The target is Alba, a DNA/RNA-binding protein from the TACK group of archaea, and the binder is a 123-residue nanobody. Every structure and binding effect described here is calculated, not measured.

Target sequence: MSKANKKTEEENVAEQKEAAPSAPQKKSEPNVIYIGKKGVMAYVLSAVLQLSQSPFVVLKSRGRAISKAVDVSQVLINRFGDGKYFVKEVNLGTETLQAPDGTSRNVSTIDIVVSKKA

Starting design: QVQLVESGGGLVQAGGSLRLSCAASGSPYSFDTMGWYRQAPGKERELVAAIEYGDIRIYADSVKGRFTISRDNAKNTVYLQMNSLKPEDTAVYYCNFFYDKGGTPFPNAEMYWGKGTPVTVSS

Computed backbone of the complex, before any changes:
């Protein structure tokens, strides 16, 4: 009974619940895109797919990735959506993160809500 | 001047396969993102699949598991292998290449579109 695979998911298995730190915590939040190391266009195109199915998408980012999240939002509204996409909301914040050496660090965060006009 | 040359469209029975290709000629550079969109009569153009330079692939839910996108950077070419075709895949398919010219602000980038290749899937 092999799981129909895939994913991103080369580490299968739903068997080690809380001891499974890998991919499984990527709980689907269908309208949220976490901005990381991929190129700007990968996130732009993921957002285009979300906006084809939903009235908005949230671009979430922190630290050095914040500038990339802003770029993603601007490519979306200027090159896609035919004038129908706009930035509805921007929320700024701070998170405290634990570094591998046990120290804590604060990082800036941003959530950018891009919506479709009716 | 950059020209996108598409090939591989046509008429096919449901359950069949087609392979689309699109090559950029006249380009002195590598593209950041290559992709395929489609437009059926009376519908908006929709993204089907895209692949960025680092091999990250993005698919619409309606084609996952049936379509595979790939690219050959040396030839500036993108491919779309379309298997298990259904009548609802009938559309004109357009390739799209994205190149970031650099500079600031970042949205100073060029997008290139092919002229489209029709795909018809009959029952």
């Amino acid at each position: 009974m092999s799981k129909a695979n895939k994913k991103t998911e080369e580490e299968n298995v739903a068997e080690q619940k809380e001891a499974a730190p890998s991919a499984p915590q990527k709980k689907s939040e269908p309208n949220v895109i976490y901005i990381g190391k991929k190129g700007v266009m990968a996130y732009v195109l993921s957002a285009v797919l979300q906006l084809s199915q939903s009235p908005f998408v949230v671009l979430k980012s922190r630290g050095r990735a914040i500038s990339k999240a802003v770029d993603v939002s601007q490519v979306l509204i200027n090159r896609f959506g035919d004038g129908k996409y706009f930035v509805k909301e921007v929320n700024l914040g701070t998170e405290t993160l634990q570094a591998p050496d046990g120290t804590s660090r604060n990082v800036s965060t941003i959530d950018i809500v891009v919506s479709k006009k009716a | 001047q950059v020209q996108l040359v598409e090939s591989g469209g046509g008429l096919v029975q449901a359950g069949g396969s087609l392979r689309l290709s699109c090559a950029a000629s006249g380009s002195p550079y590598s593209f950041d993102t290559m992709g395929w969109y489609r437009q059926a009569p009376g519908k908006e153009r929709e993204l089907v699949a895209a692949i960025e330079y680092g091999d990250i692939r993005i698919y619409a839910d309606s084609v996952k598991g049936r379509f595979t996108i790939s690219r050959d950077n040396a030839k500036n070419t993108v491919y779309l292998q379309m298997n298990s075709l259904k009548p609802e895949d009938t559309a004109v398919y357009y390739c799209n290449f994205f190149y970031d010219k650099g500079g600031t602000p970042f949205p100073n980038a060029e997008m290139y579109w092919g002229k489209g290749t029709p795909v018809t899937v009959s029952s």

Residues are numbered sequentially along each chain, without an antibody numbering scheme. The starting design lies against a largely hydrophobic target helix. Binder T33 and F98 pack on target M41, while binder L47, E52 and I58 cover A42, L45 and L49. In the nanobody's CDR3 loop, A109 and M111 reach target R79 and F80, and framework E44 forms a salt bridge with target K84. This design is the first baseline, the best so far against which each variant is judged. All mutations are in the binder.

The first variant combines I58T and F98K. I58, in CDR2, packs on target A42, L45 and L49, and F98 on M41. As long as both mutations are included, the binder is predicted to fall far short of the baseline. No reliable pose emerges. Both trade hydrophobic surface for polarity, and either could be responsible.

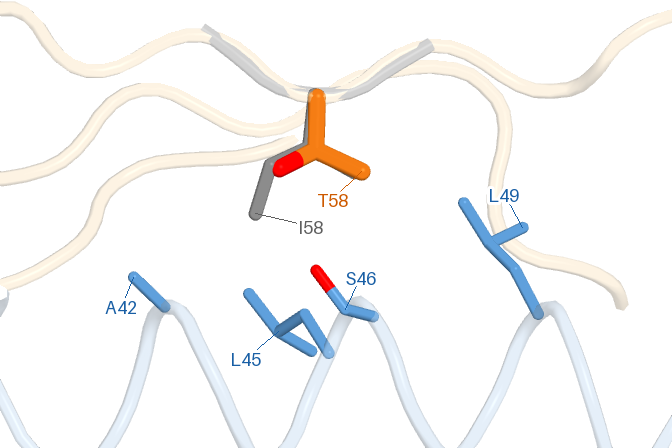
I58T on the earlier design's pose near target A42, L45, S46 and L49, with the old side chain gray, the new one orange and target residues blue. In every panel, a dashed line is a polar contact in that particular model; the description keeps to bonds found in a majority of the models.

Next come F98R and E110A, both in CDR3. F98 rests on target M41, while E110 only grazes R79. Predicted affinity after these mutations stands far below the baseline's, again without a dependable pose. The shared feature is a charge at 98, which probably suits the nonpolar methionine poorly.

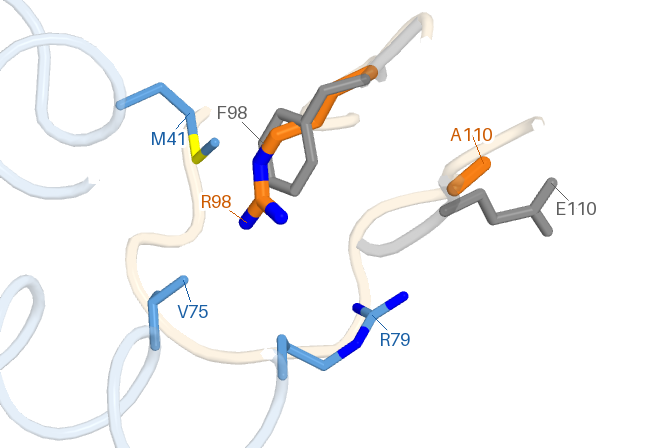
F98R and E110A on the earlier pose, near target M41, V75 and R79.

I58K and A109F replace the isoleucine lying on target A42, L45 and L49 and an alanine whose backbone hydrogen-bonds to R79. Swapped into the baseline, they are predicted to boost binding. The pose shifts: K58 lies along target L45, S46 and L49, F109 packs on V75 and R79, and binder L47 gains V48, though I56 leaves K38. The ring plausibly covers surface that alanine cannot reach, while lysine's long hydrocarbon stem can still pack. This variant becomes the baseline.

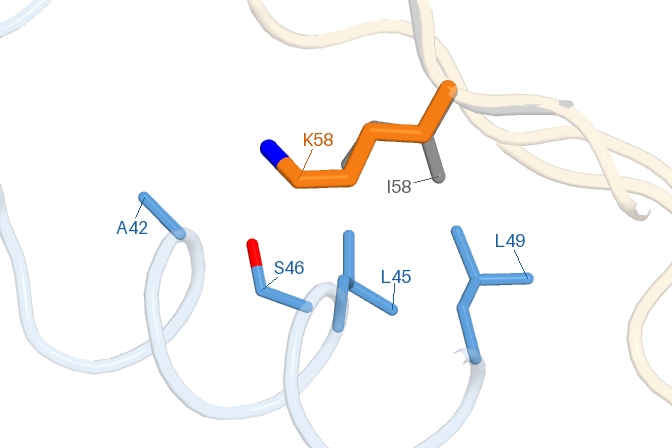
I58K beside target A42, L45, S46 and L49, with the old binder laid onto the new pose.

I56V and F106V shrink two side chains. I56 now has no stable partner, and F106 packs on target Q74. This variant is predicted to bind about as well as the baseline. V56 stays unengaged and V106 merely brushes target D71, suggesting that the ring at 106 contributes little.

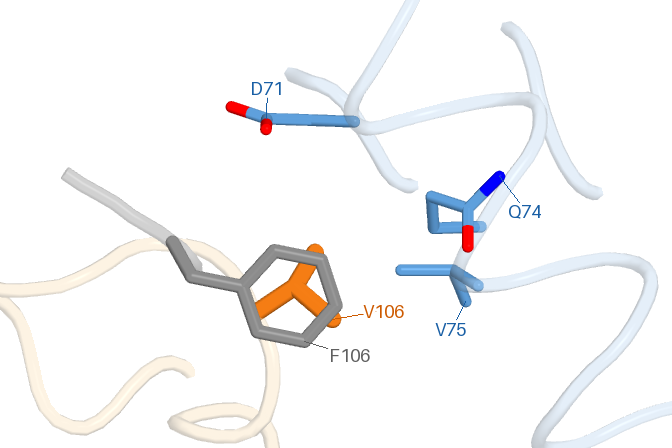
F106V near target D71, Q74 and V75.

I56E and F106P change the same idle isoleucine and the same ring on target Q74. With both included, the binder is expected to outbind the baseline. E56 forms a salt bridge with target K38, while P106 hardly touches D71. Elsewhere, binder D61 gains Q53 and P107 gains V40. The charge pair is the likeliest explanation, though proline may also help shape the loop. Both mutations join the baseline.

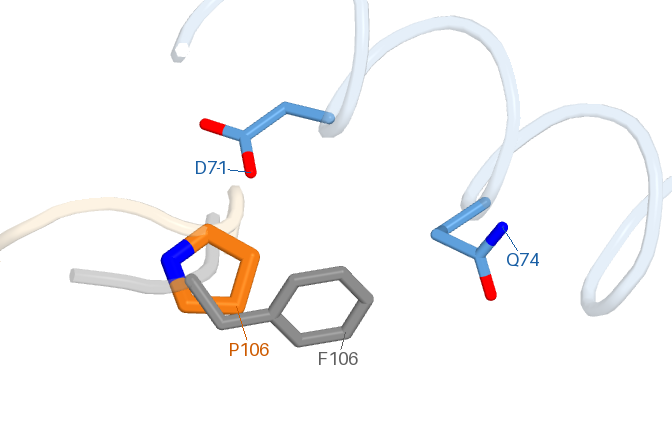
F106P near target D71 and Q74.

Y59F and P107H follow. Y59 just reaches target L49, and P107 packs on V40 and D71. Computed affinity after these mutations is roughly level with the baseline's. F59 remains peripheral and H107 skims R79, while binder P105 and P106 settle on D71 and V75. The loop seems to exchange one set of contacts for another.

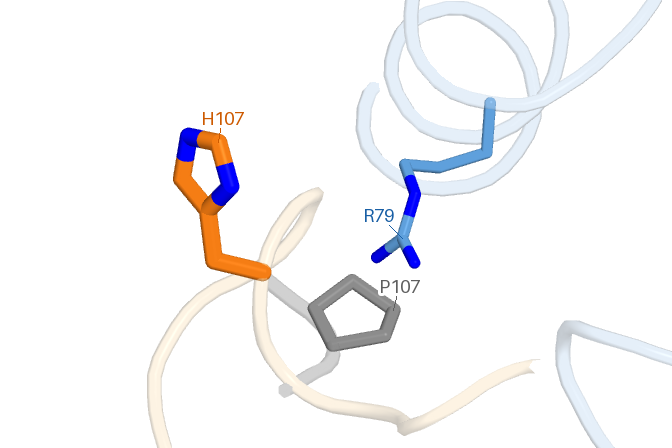
P107H near target R79, with the old binder laid onto the new pose.

F98K and F109R replace two rings that share target M41, with F98 also touching F80 and F109 touching V75. Introduced into the baseline, they severely impair predicted binding. No convincing pose remains, probably because two positive charges would face a hydrophobic patch that already borders target R79.

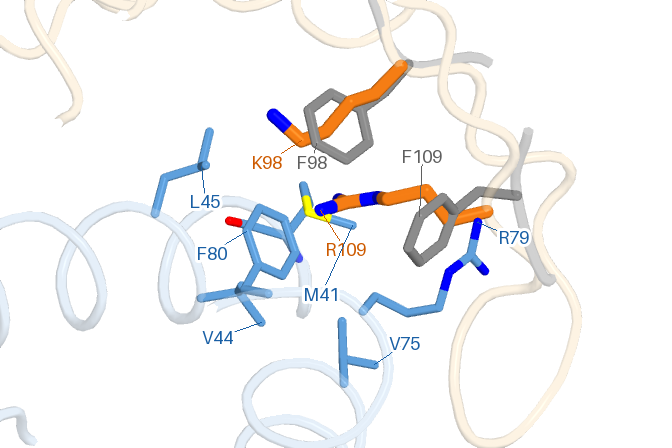
F109R and F98K on the earlier pose, near target M41, V44, L45, V75, R79 and F80.

P105R and P106N remove two prolines that lightly touch target D71. The resulting variant is predicted to be much the same as the baseline in binding. Both new residues only brush D71, N106 also skims Q74, and binder P107 loses V40. Arginine forms no salt bridge with the aspartate, a reminder that nearby opposite charges need not pair.

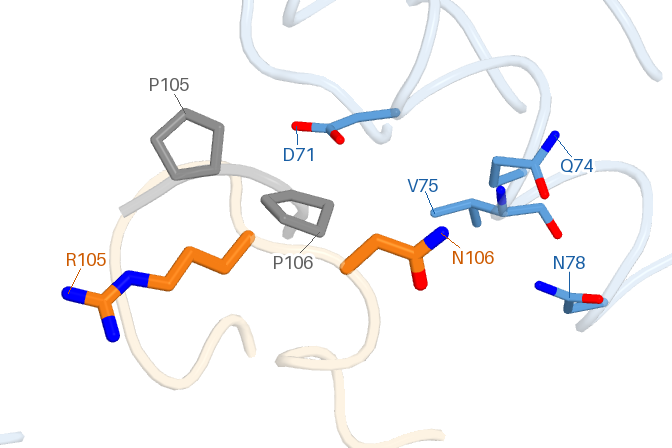
P106N and P105R near target D71, Q74, V75 and N78, with the old binder laid onto the new pose.

E56Y and F98V alter the glutamate paired with target K38 and the ring on M41 and F80. With these included, the binder is expected to track the baseline closely. The pose shifts, Y56 finds no lasting partner, V98 keeps M41, and binder E44 packs on K84. A smaller hydrophobic residue evidently can serve at 98. The contacts do not clearly explain why losing the salt bridge costs so little.

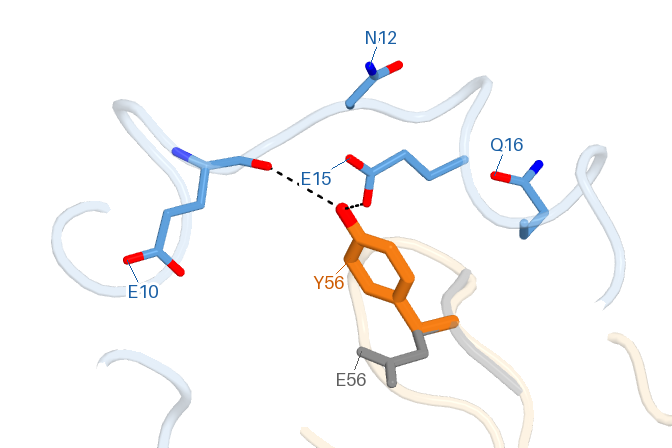
E56Y with target E10, N12, E15 and Q16, the old binder laid onto the new pose.

In E52S and F109E, the outgoing glutamate grazes target A42 and L45, and the outgoing ring packs on M41 and V75. Modelled affinity after the pair stands far below the baseline's, and no pose can be trusted. Since E52 makes so little contact, placing a carboxylate against the hydrophobic patch is the more probable cause.

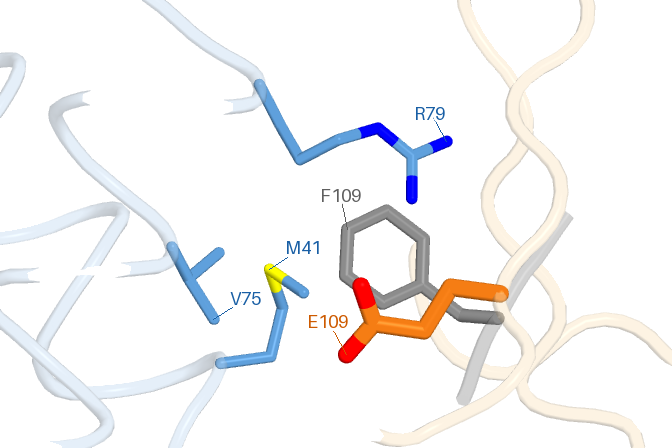
F109E on the earlier pose, near target M41, V75 and R79.

E56Y returns, now with Y59L, replacing the salt-bridge partner of target K38 and the tyrosine at the edge of L49. Swapped into the baseline, these mutations reduce predicted binding. In a shifted pose, Y56 hydrogen-bonds to K38 and packs on target E15, L59 stays marginal, and binder D61 loses Q53. Because E56Y was tolerated alongside F98V, the lost charge pair may be only part of the reason.

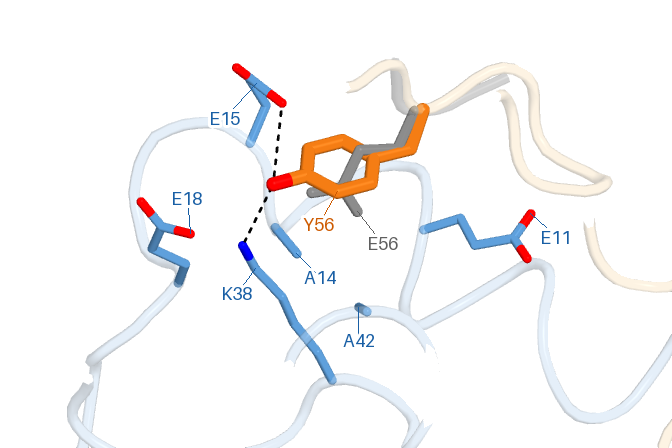
E56Y near target E11, A14, E15, E18, K38 and A42, with the old binder laid onto the new pose.

P105N and F109D replace a proline skimming target D71 and the ring on M41 and V75. This variant is predicted to be a far weaker binder than the baseline. D109 does form a salt bridge with target R79, but the pose moves. Despite new packing by binder Y37 and A50, the contacts of F98 with F80, D61 with Q53 and P107 with V40 disappear. A salt bridge apparently cannot replace hydrophobic cover at 109.

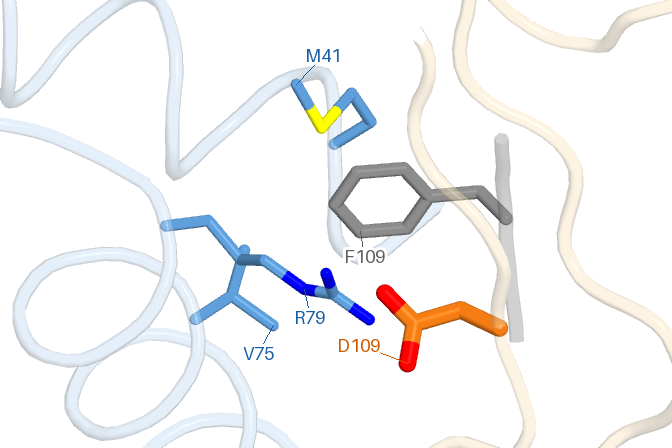
F109D near target M41, V75 and R79.

Y59R and F98E change the tyrosine bordering target L49 and the ring on M41 and F80. As long as both are present, the binder is expected to underperform the baseline by a wide margin. No credible pose is found. Y59R may contribute, but position 98 appears to tolerate negative charge no better than positive.

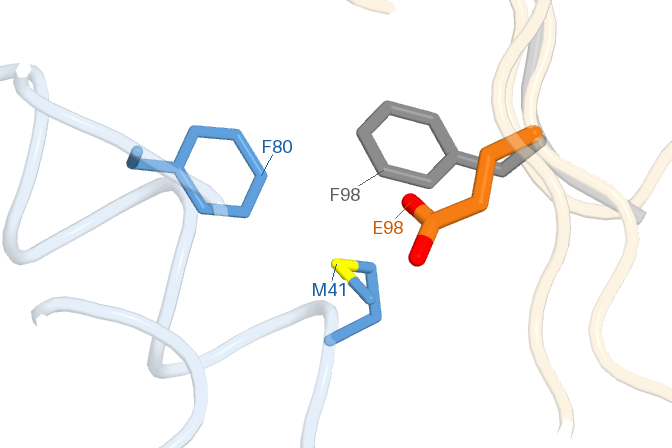
F98E on the earlier pose, near target M41 and F80.

F109L and M111D act on neighbouring CDR3 contacts: F109 covers target M41 and V75, and M111 packs on F80. Predicted affinity afterwards stands about level with the baseline's. L109 preserves the packing and hydrogen-bonds to R79 through its backbone, while D111 forms a salt bridge with R79. An aspartate seems acceptable here, with position 109 still covering the hydrophobic patch.

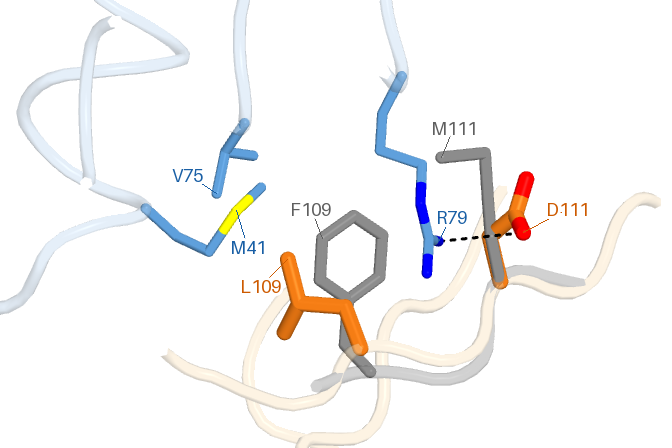
F109L and M111D near target M41, V75 and R79, with the old binder laid onto the new pose.

E56I and Y59D restore the original isoleucine in place of the glutamate on target K38 and replace the tyrosine near L49. Placed in the baseline, they are predicted to impair binding. I56 makes no sustained contact, and D59 stays at the fringe of L49. Losing the salt bridge is a plausible cause, although removing the ring at 59 could also matter.

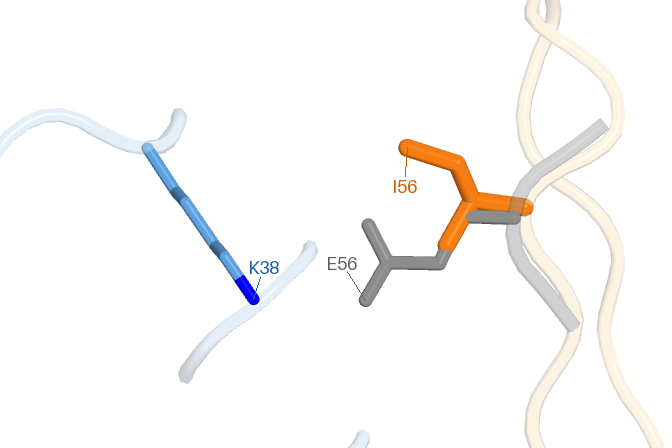
E56I near target K38.

E52L and P107F replace a glutamate that brushes target A42 and L45 and a proline on V40 and D71. This variant is predicted to be a stronger binder than the baseline. L52 packs on target M41, A42 and L45, and F107 on N78 and R79. Binder K58 leaves L49 and hydrogen-bonds to S46, though it approaches the like-charged K38. Leucine probably suits the nonpolar helix better than glutamate, but the new ring may share the credit. Both mutations are kept.

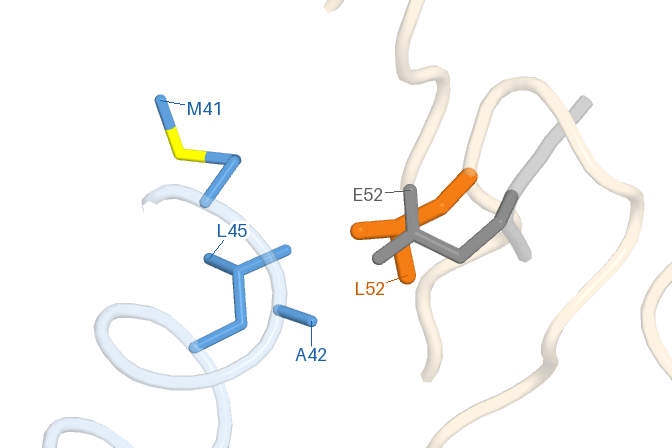
E52L against target M41, A42 and L45.

This last variant is the best overall. It carries E52L, I56E, I58K, F106P, P107F and A109F, and is predicted to bind far better than the starting design, with a confidently modelled interface.

Final design: QVQLVESGGGLVQAGGSLRLSCAASGSPYSFDTMGWYRQAPGKERELVAAILYGDERKYADSVKGRFTISRDNAKNTVYLQMNSLKPEDTAVYYCNFFYDKGGTPPFNFEMYWGKGTPVTVSS

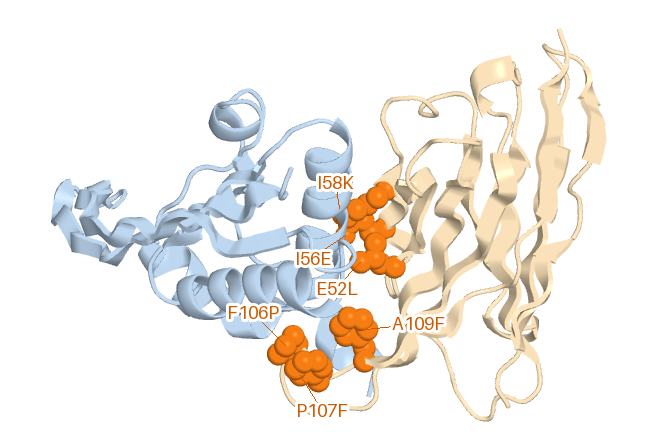
The final complex, with the target pale blue, the binder pale orange and side chains that differ from the start as orange spheres.

For this target, the predictions favor hydrophobic cover over M41, L45, V75 and F80, with polar partners around the rim. Binder positions 98 and 109 appear to carry the interface. Phenylalanine suits both, and valine at 98 or leucine at 109 is tolerated. Leucines at 47 and 52 extend the cover along the target helix, while F107 and M111 pack around R79. At the edges, the favored design pairs binder E56 with target K38, E44 with K84, K58 with S46 and D61 with Q53. Positions 105 and 106 are permissive, whereas 59 fares best in these variants when it stays aromatic.

Because the mutations come in pairs, each individual preference remains an inference. The clearest thing to avoid is a charge at 98 or 109: every variant carrying one is predicted to bind far worse, even when it gains a salt bridge.